# Mutating a minibinder against a DUF3240 family protein

Target, a DUF3240 family protein from a Pseudomonadota bacterium: MTNPETSGPLVALNLAFPAAIEEELIDFCHEHNQLIAGFTILVAEGFGDGAKLHSAAEVVLGRAKRRLLTAVLPIANVDSVLTALRDALPSPEIVYWTTSVERFGRLR

Starting binder, 69 residues: SRSVTFRFPLAIPDRNGRLYEWRVTVRFYHNRDDDDVDDEEIYEEGRSAAVSMVAQLARFLRRVLLALS

The site combined an exposed strand of the target, around Phe39 to Glu45, with neighbouring loops and helices. The binder's second strand paired with it through backbone hydrogen bonds, while the binder's helix lay against target residues including Leu42 and Leu53.

All structures and changes in binding below were computed, and none was measured. Each round mutated the parent, meaning the best design up to that point.

## Round 1: p.Asn31Ser and p.Ala49Gln

Think of this pair as a large predicted downgrade to binding. Binder Asn31, in a loop, had hydrogen-bonded to target His30 and the backbone of Cys29 and Ile36; binder Ala49, in the helix, had grazed target Thr40. The variant could not be placed reliably, and neither mutation could be singled out.

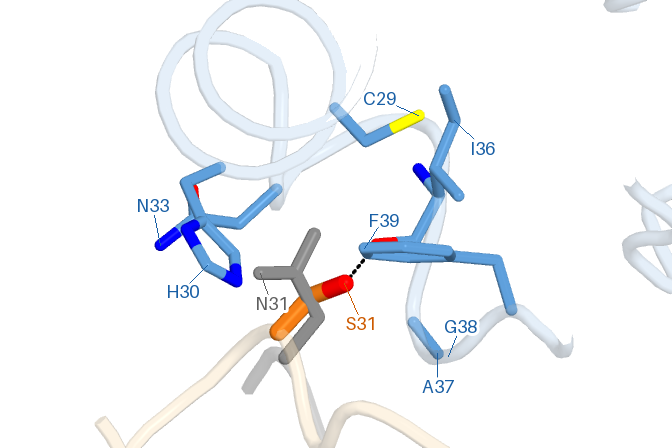
The p.Asn31Ser site near target Cys29, His30 and Ile36, with the old side chain gray, the new one orange and target residues blue. Dashes in these pictures mark polar contacts in a single prediction; the discussion ignores those that don't recur across predictions.

## Round 2: p.Asn31Ile

Compared with the parent, p.Asn31Ile produced much looser predicted binding. No dependable complex emerged. Isoleucine has no amide to donate or accept hydrogen bonds, so it probably could not sustain the network with target Cys29, His30 and Ile36.

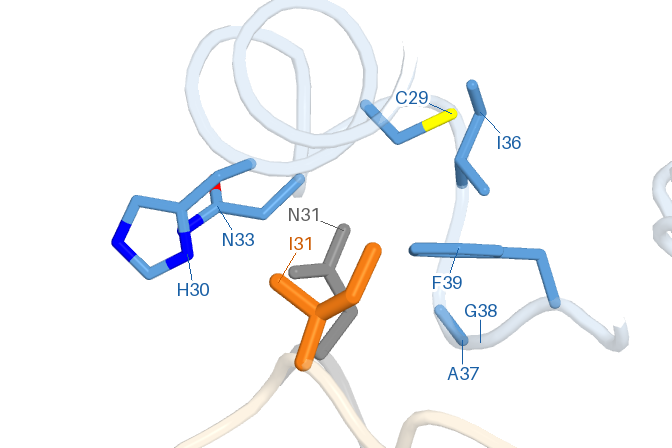
The p.Asn31Ile site near target Cys29, His30, Asn33 and Ile36.

## Round 3: p.Trp22Phe

The predicted verdict on p.Trp22Phe was a large loss. From the binder's pairing strand, tryptophan had covered target Glu45, Gly46, Gly50 and Leu53. Phenylalanine reached only Leu53, which also lost contact with binder Val64. Glycines leave backbone exposed for a broad ring to lie against, and the smaller ring apparently could not span this patch.

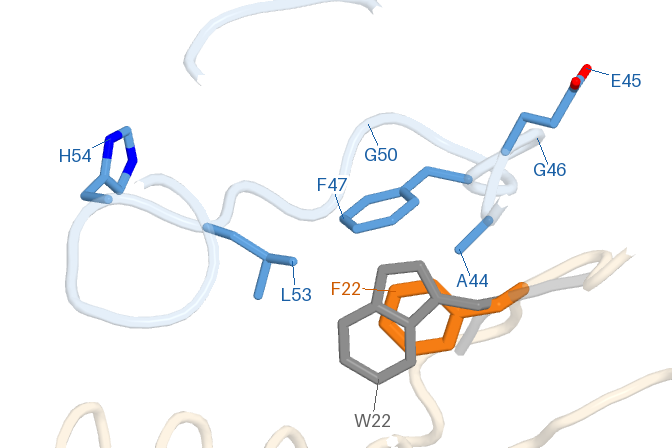
The p.Trp22Phe site near target Glu45, Gly46, Gly50 and Leu53.

## Round 4: p.Arg27Ser and p.Phe60Leu

These mutations amounted to a predicted downgrade. Serine kept the strand's backbone bond to target Ile41, and the new helix leucine met target Val60, where phenylalanine had made no lasting contact. Binder Asp14 gained a salt bridge to target Lys52, and binder Leu61 reached target Ala56 and Val60. However, binder Arg18 and Tyr20 left target Asp49, and Tyr20 also left Gly50, which may have outweighed the additions.

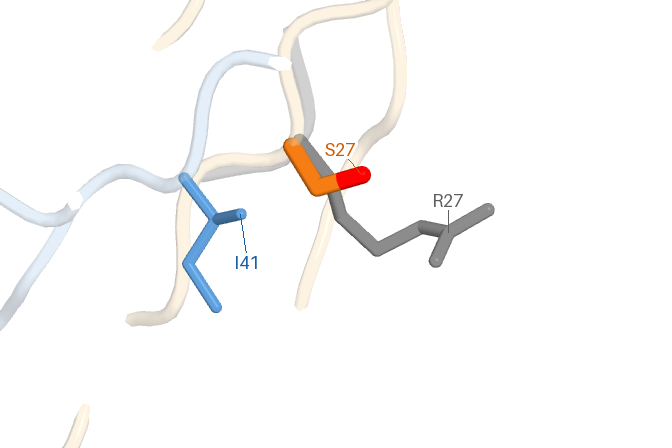
The p.Arg27Ser site beside target Ile41.

## Round 5: p.Glu21Gln and p.Val26Leu

Relative to the parent, this pair gave far weaker modelled binding and an uncertain placement. Binder Glu21 had bonded through its backbone to target Phe47, and binder Val26 had rested against target Thr40 and Leu42. Leucine is larger and less suited to strands than valine, a possible cause that was not tested alone.

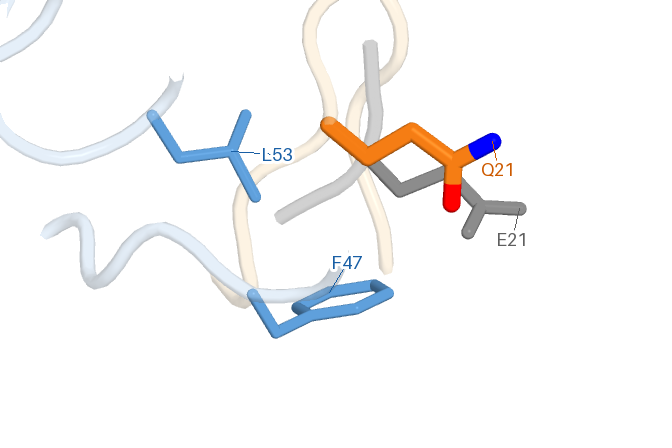
The p.Glu21Gln site near target Phe47 and Leu53.

## Round 6: p.Glu21Arg and p.Phe28His

The predicted verdict was a gain. Arginine preserved the backbone bond and packing with target Phe47. Farther along the strand, phenylalanine had only brushed target Phe39 and Thr40, whereas histidine hydrogen-bonded to Thr40. Binder Ala49 also settled against Thr40, while binder Val26 left it and binder Tyr29 left target Ile41.

A polar ring plausibly suited the threonine hydroxyl, although the credit could not be divided. Both mutations entered the parent.

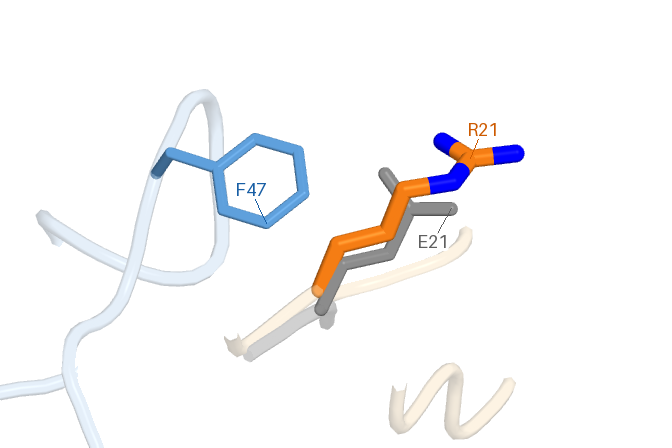
The p.Glu21Arg site beside target Phe47.

## Round 7: p.Val26Ile and p.Glu41Phe

This combination was a steep predicted downgrade. Isoleucine still touched target Leu42, and the helix phenylalanine lay against target Arg106, which glutamate had only skimmed. A few contacts appeared elsewhere, but binder Glu45 lost its salt bridge to Arg106. Disturbance of that arginine or crowding within the strand could have been responsible.

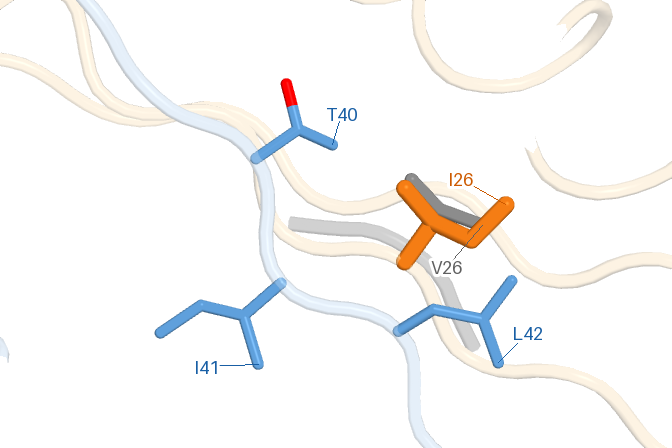
The p.Val26Ile site near target Thr40, Ile41 and Leu42.

## Round 8: p.Tyr29Gln and p.Leu65Arg

Against the parent, these mutations produced much looser predicted binding, with no trustworthy arrangement of the chains. Binder Tyr29 had contacted target Ile26 and Phe39, and binder Leu65 had met target Leu53. The pair removed an aromatic ring from one hydrophobic patch and brought charge to another; either might have been costly.

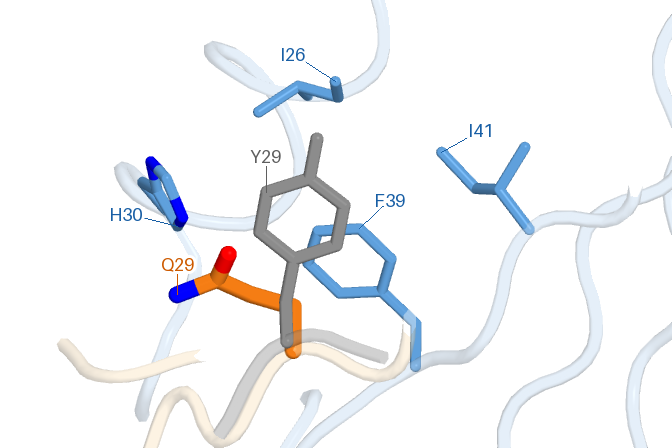
The p.Tyr29Gln site near target Ile26, His30, Phe39 and Ile41.

## Round 9: p.Arg27Val

The computed verdict on p.Arg27Val was neutral, and the parent stayed. Valine retained the backbone bond to target Ile41, while binder Tyr29 gained contact with Ile41 and binder Leu61 with target Leu53. Position 27 seemed to contribute mainly through its backbone, which a strand-favouring valine could supply.

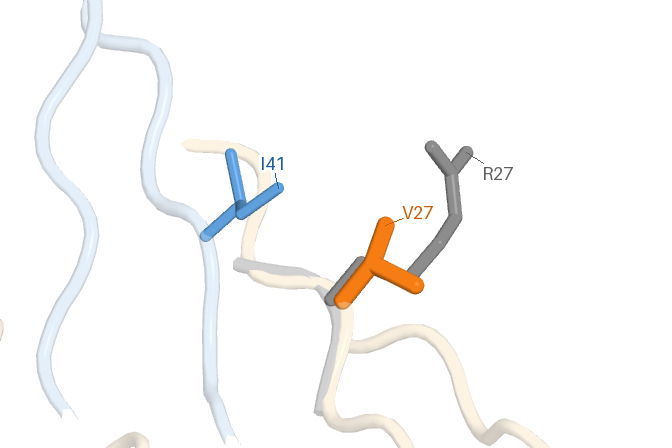
The p.Arg27Val site beside target Ile41.

## Round 10: p.Ala49Met

Think of p.Ala49Met as a predicted upgrade to binding. From the binder's helix, alanine had reached only target Thr40; methionine extended to Thr70 and Val72 as well. Its long, flexible, nonpolar side chain probably filled spare room over the target's sheet. The mutation was carried forward.

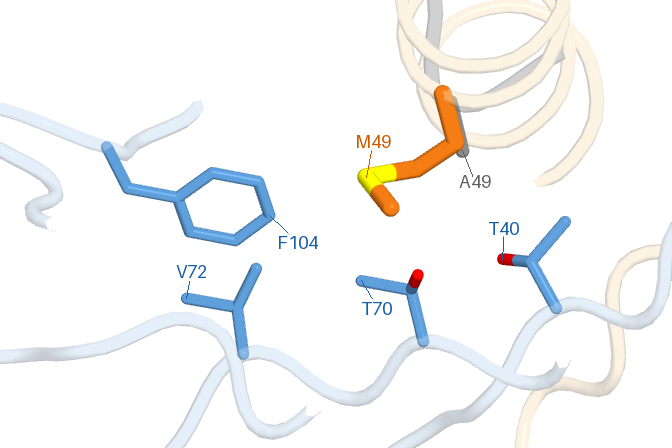
The p.Ala49Met site near target Thr40, Thr70, Val72 and Phe104.

## Round 11: p.Val24Pro and p.Tyr29Phe

Compared with the new parent, this pair gave far weaker predicted binding and no credible docking. Binder Val24 had leaned on target Leu42, and binder Tyr29 on target Ile26 and Phe39. Phenylalanine removed only a hydroxyl, whereas proline lacks a backbone NH and distorts strands, making it the likelier cause.

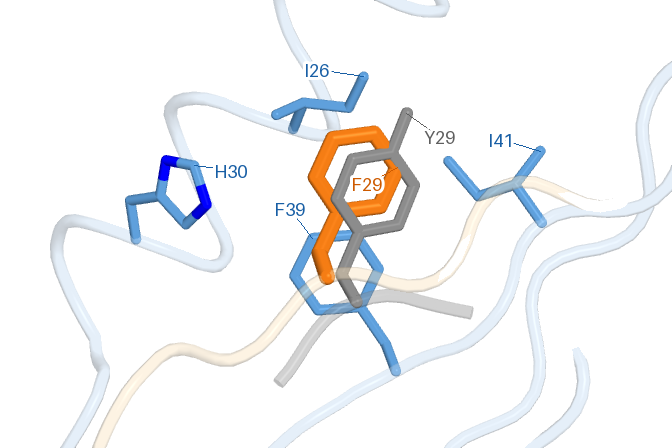
The p.Tyr29Phe site near target Ile26, His30, Phe39 and Ile41.

## Round 12: p.Tyr20Ser and p.Val54Asn

The predicted verdict was a heavy loss, with the binder's position left unresolved. Binder Tyr20 had covered target Asp49, Gly50 and Leu53, while binder Val54, in the helix, had just reached target Leu42. Both replacements gave up nonpolar surface, which may have harmed the interface or the binder's own fold.

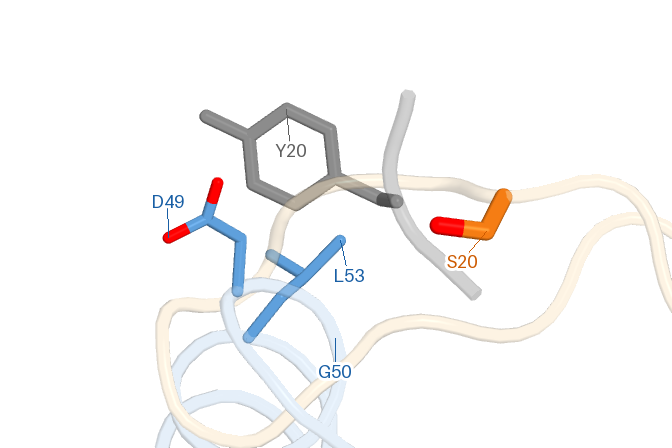
The p.Tyr20Ser variant laid onto the parent's pose, near target Asp49, Gly50 and Leu53.

## Round 13: p.Tyr29Gln and p.Glu41Gln

These mutations were neutral for predicted binding and were not kept. Binder Gln29 retained the backbone bond and packing with target Phe39 but lost Ile26. Binder Gln41 touched target Arg108 as well as Arg106. Tolerance of Gln29 here pointed to p.Leu65Arg as the problem in round 8, though the parents differed.

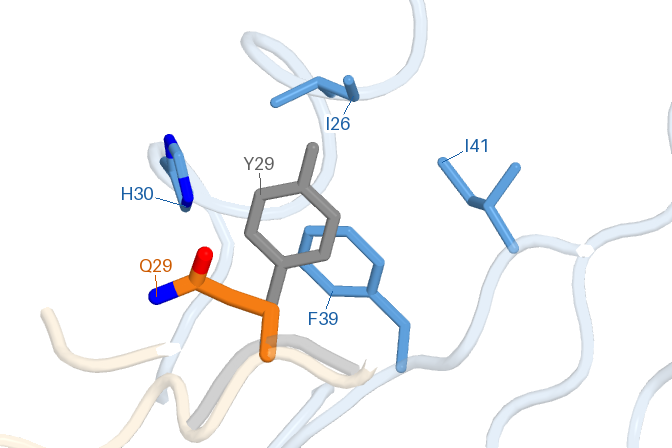
The p.Tyr29Gln site with target Ile26, His30, Phe39 and Ile41.

## Round 14: p.Val54Phe

Relative to the parent, p.Val54Phe produced much looser modelled binding. Like valine, phenylalanine hardly reached target Leu42, yet binder Met49 lost target Val72 and binder Leu65 lost target Leu53. Losses on both sides of the mutation suggested that the bulky ring had shifted the helix.

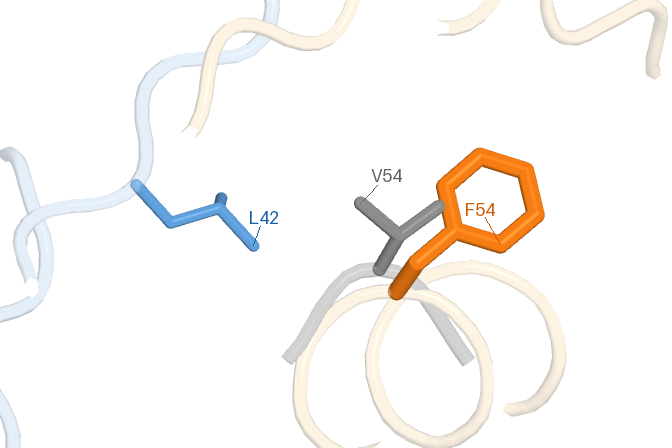
The p.Val54Phe site beside target Leu42.

## Round 15: p.Asn31Ser and p.Met53His

The computed verdict was a large loss. Serine bonded to the backbone of target Ile36 and Ala37 but lacked asparagine's bonds to Cys29 and His30. In the helix, methionine had spanned target Thr40, Leu42, Leu68 and Thr70; histidine kept only Thr70, and binder Met49 lost both threonines. The shortened loop side chain and the polar ring on a largely hydrophobic surface could each have contributed.

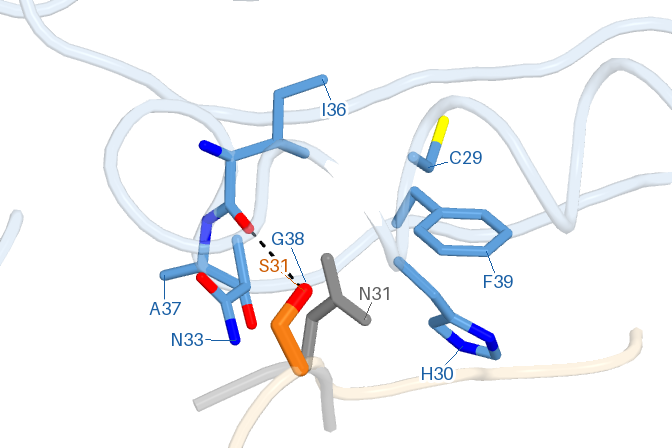
The p.Asn31Ser site with target Cys29, His30, Ile36 and Ala37.

## Round 16: p.Tyr20Phe

Think of p.Tyr20Phe as neutral for predicted binding; it was not adopted. Phenylalanine covered target Asp49, Gly50 and Leu53 just as tyrosine had, so the hydroxyl appeared dispensable.

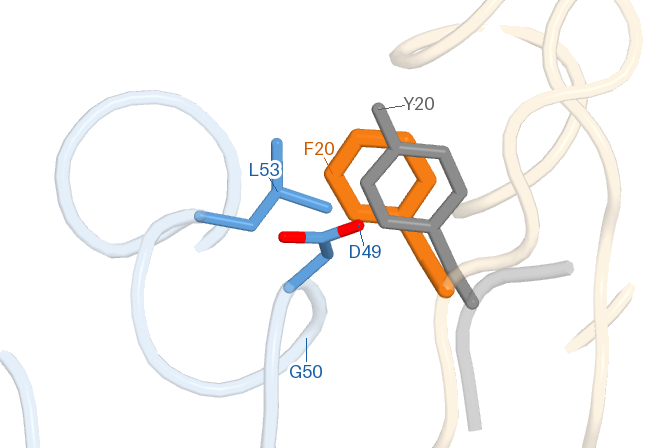
The p.Tyr20Phe site near target Asp49, Gly50 and Leu53.

## Round 17: p.Glu45Trp

In the binder's helix, p.Glu45Trp produced predicted binding equivalent to that of the parent, which was retained. Tryptophan kept contact with target Phe104 but gave up the salt bridge to Arg106. Either the ring compensated or the bridge mattered little, which weakened it as an explanation for round 7.

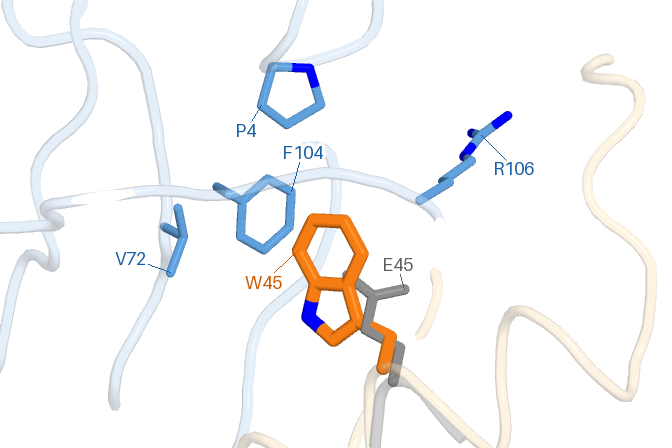
The p.Glu45Trp site near target Val72, Phe104 and Arg106.

## Round 18: p.Tyr20Val

The predicted verdict on p.Tyr20Val was neutral, leaving the parent in place. Valine kept target Leu53 and traded Asp49 and Gly50 for His54, while binder Trp22 lost Leu53. Position 20 apparently did not require a ring, which shifted suspicion for round 12 toward p.Val54Asn without clearing serine.

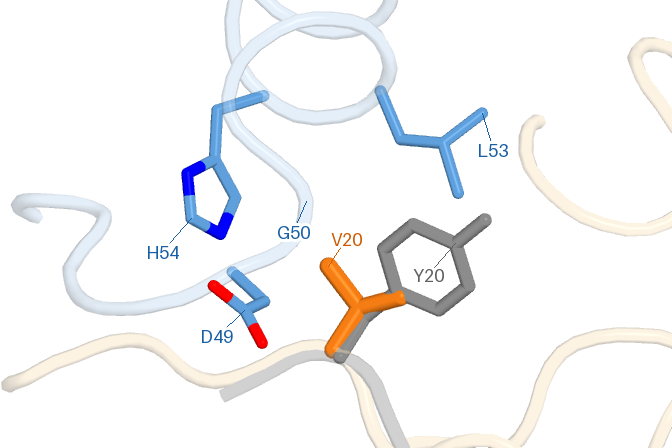
The p.Tyr20Val site near target Asp49, Gly50, Leu53 and His54.

## Round 19: p.Glu41Asp and p.Gln56Asp

These helix mutations were neutral for modelled binding and were not carried forward. Binder Asp41 still touched target Arg106, and position 56 made no persistent target contact with either side chain, consistent with the unchanged prediction.

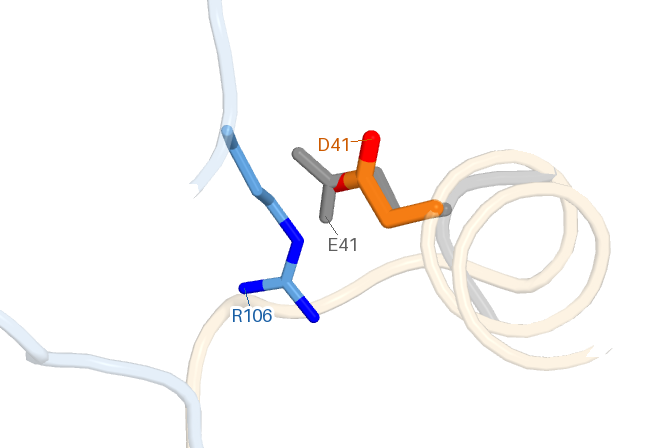
The p.Glu41Asp site beside target Arg106.

## The final design

The best design carried p.Glu21Arg, p.Phe28His and p.Ala49Met. Its interface was confidently modelled, and its predicted binding far exceeded that of the starting binder.

Final sequence: SRSVTFRFPLAIPDRNGRLYRWRVTVRHYHNRDDDDVDDEEIYEEGRSMAVSMVAQLARFLRRVLLALS

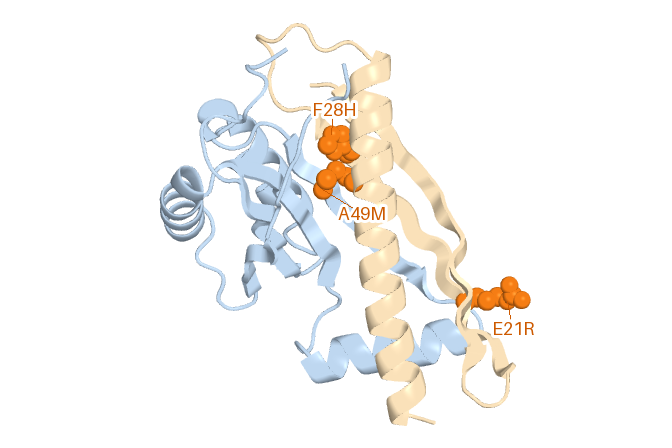
The final complex, with the target pale blue, the binder pale orange and side chains that differ from the start as orange spheres.

## What this target wants from a binder

The predictions favoured an unbroken strand, with binder positions 21, 23, 25, 27 and 29 bonding to the backbone of target Phe47, Glu45, Val43, Ile41 and Phe39. At its ends, they preferred binder Trp22 for the glycine-rich patch and Asn31 for the hydrogen-bond network near target His30. Binder His28 offered target Thr40 a polar partner, though its benefit was seen only together with Arg21.

In the binder's helix, they favoured flexible nonpolar side chains over the target's sheet: Met49 on direct evidence, and Met53 from its contacts and a paired mutation. Compact valines at binder positions 24, 26 and 54 and leucine at 65 looked safest. Positions 20, 27, 29, 41, 45 and 56 accepted some substitutions without predicted gain.

The clearest things to avoid were a smaller ring at binder position 22, a hydrophobic replacement at 31 and added bulk at 54. Paired mutations also argued, less firmly, against proline in the pairing strand, polar residues at 53 or 54, and charge facing target Leu53.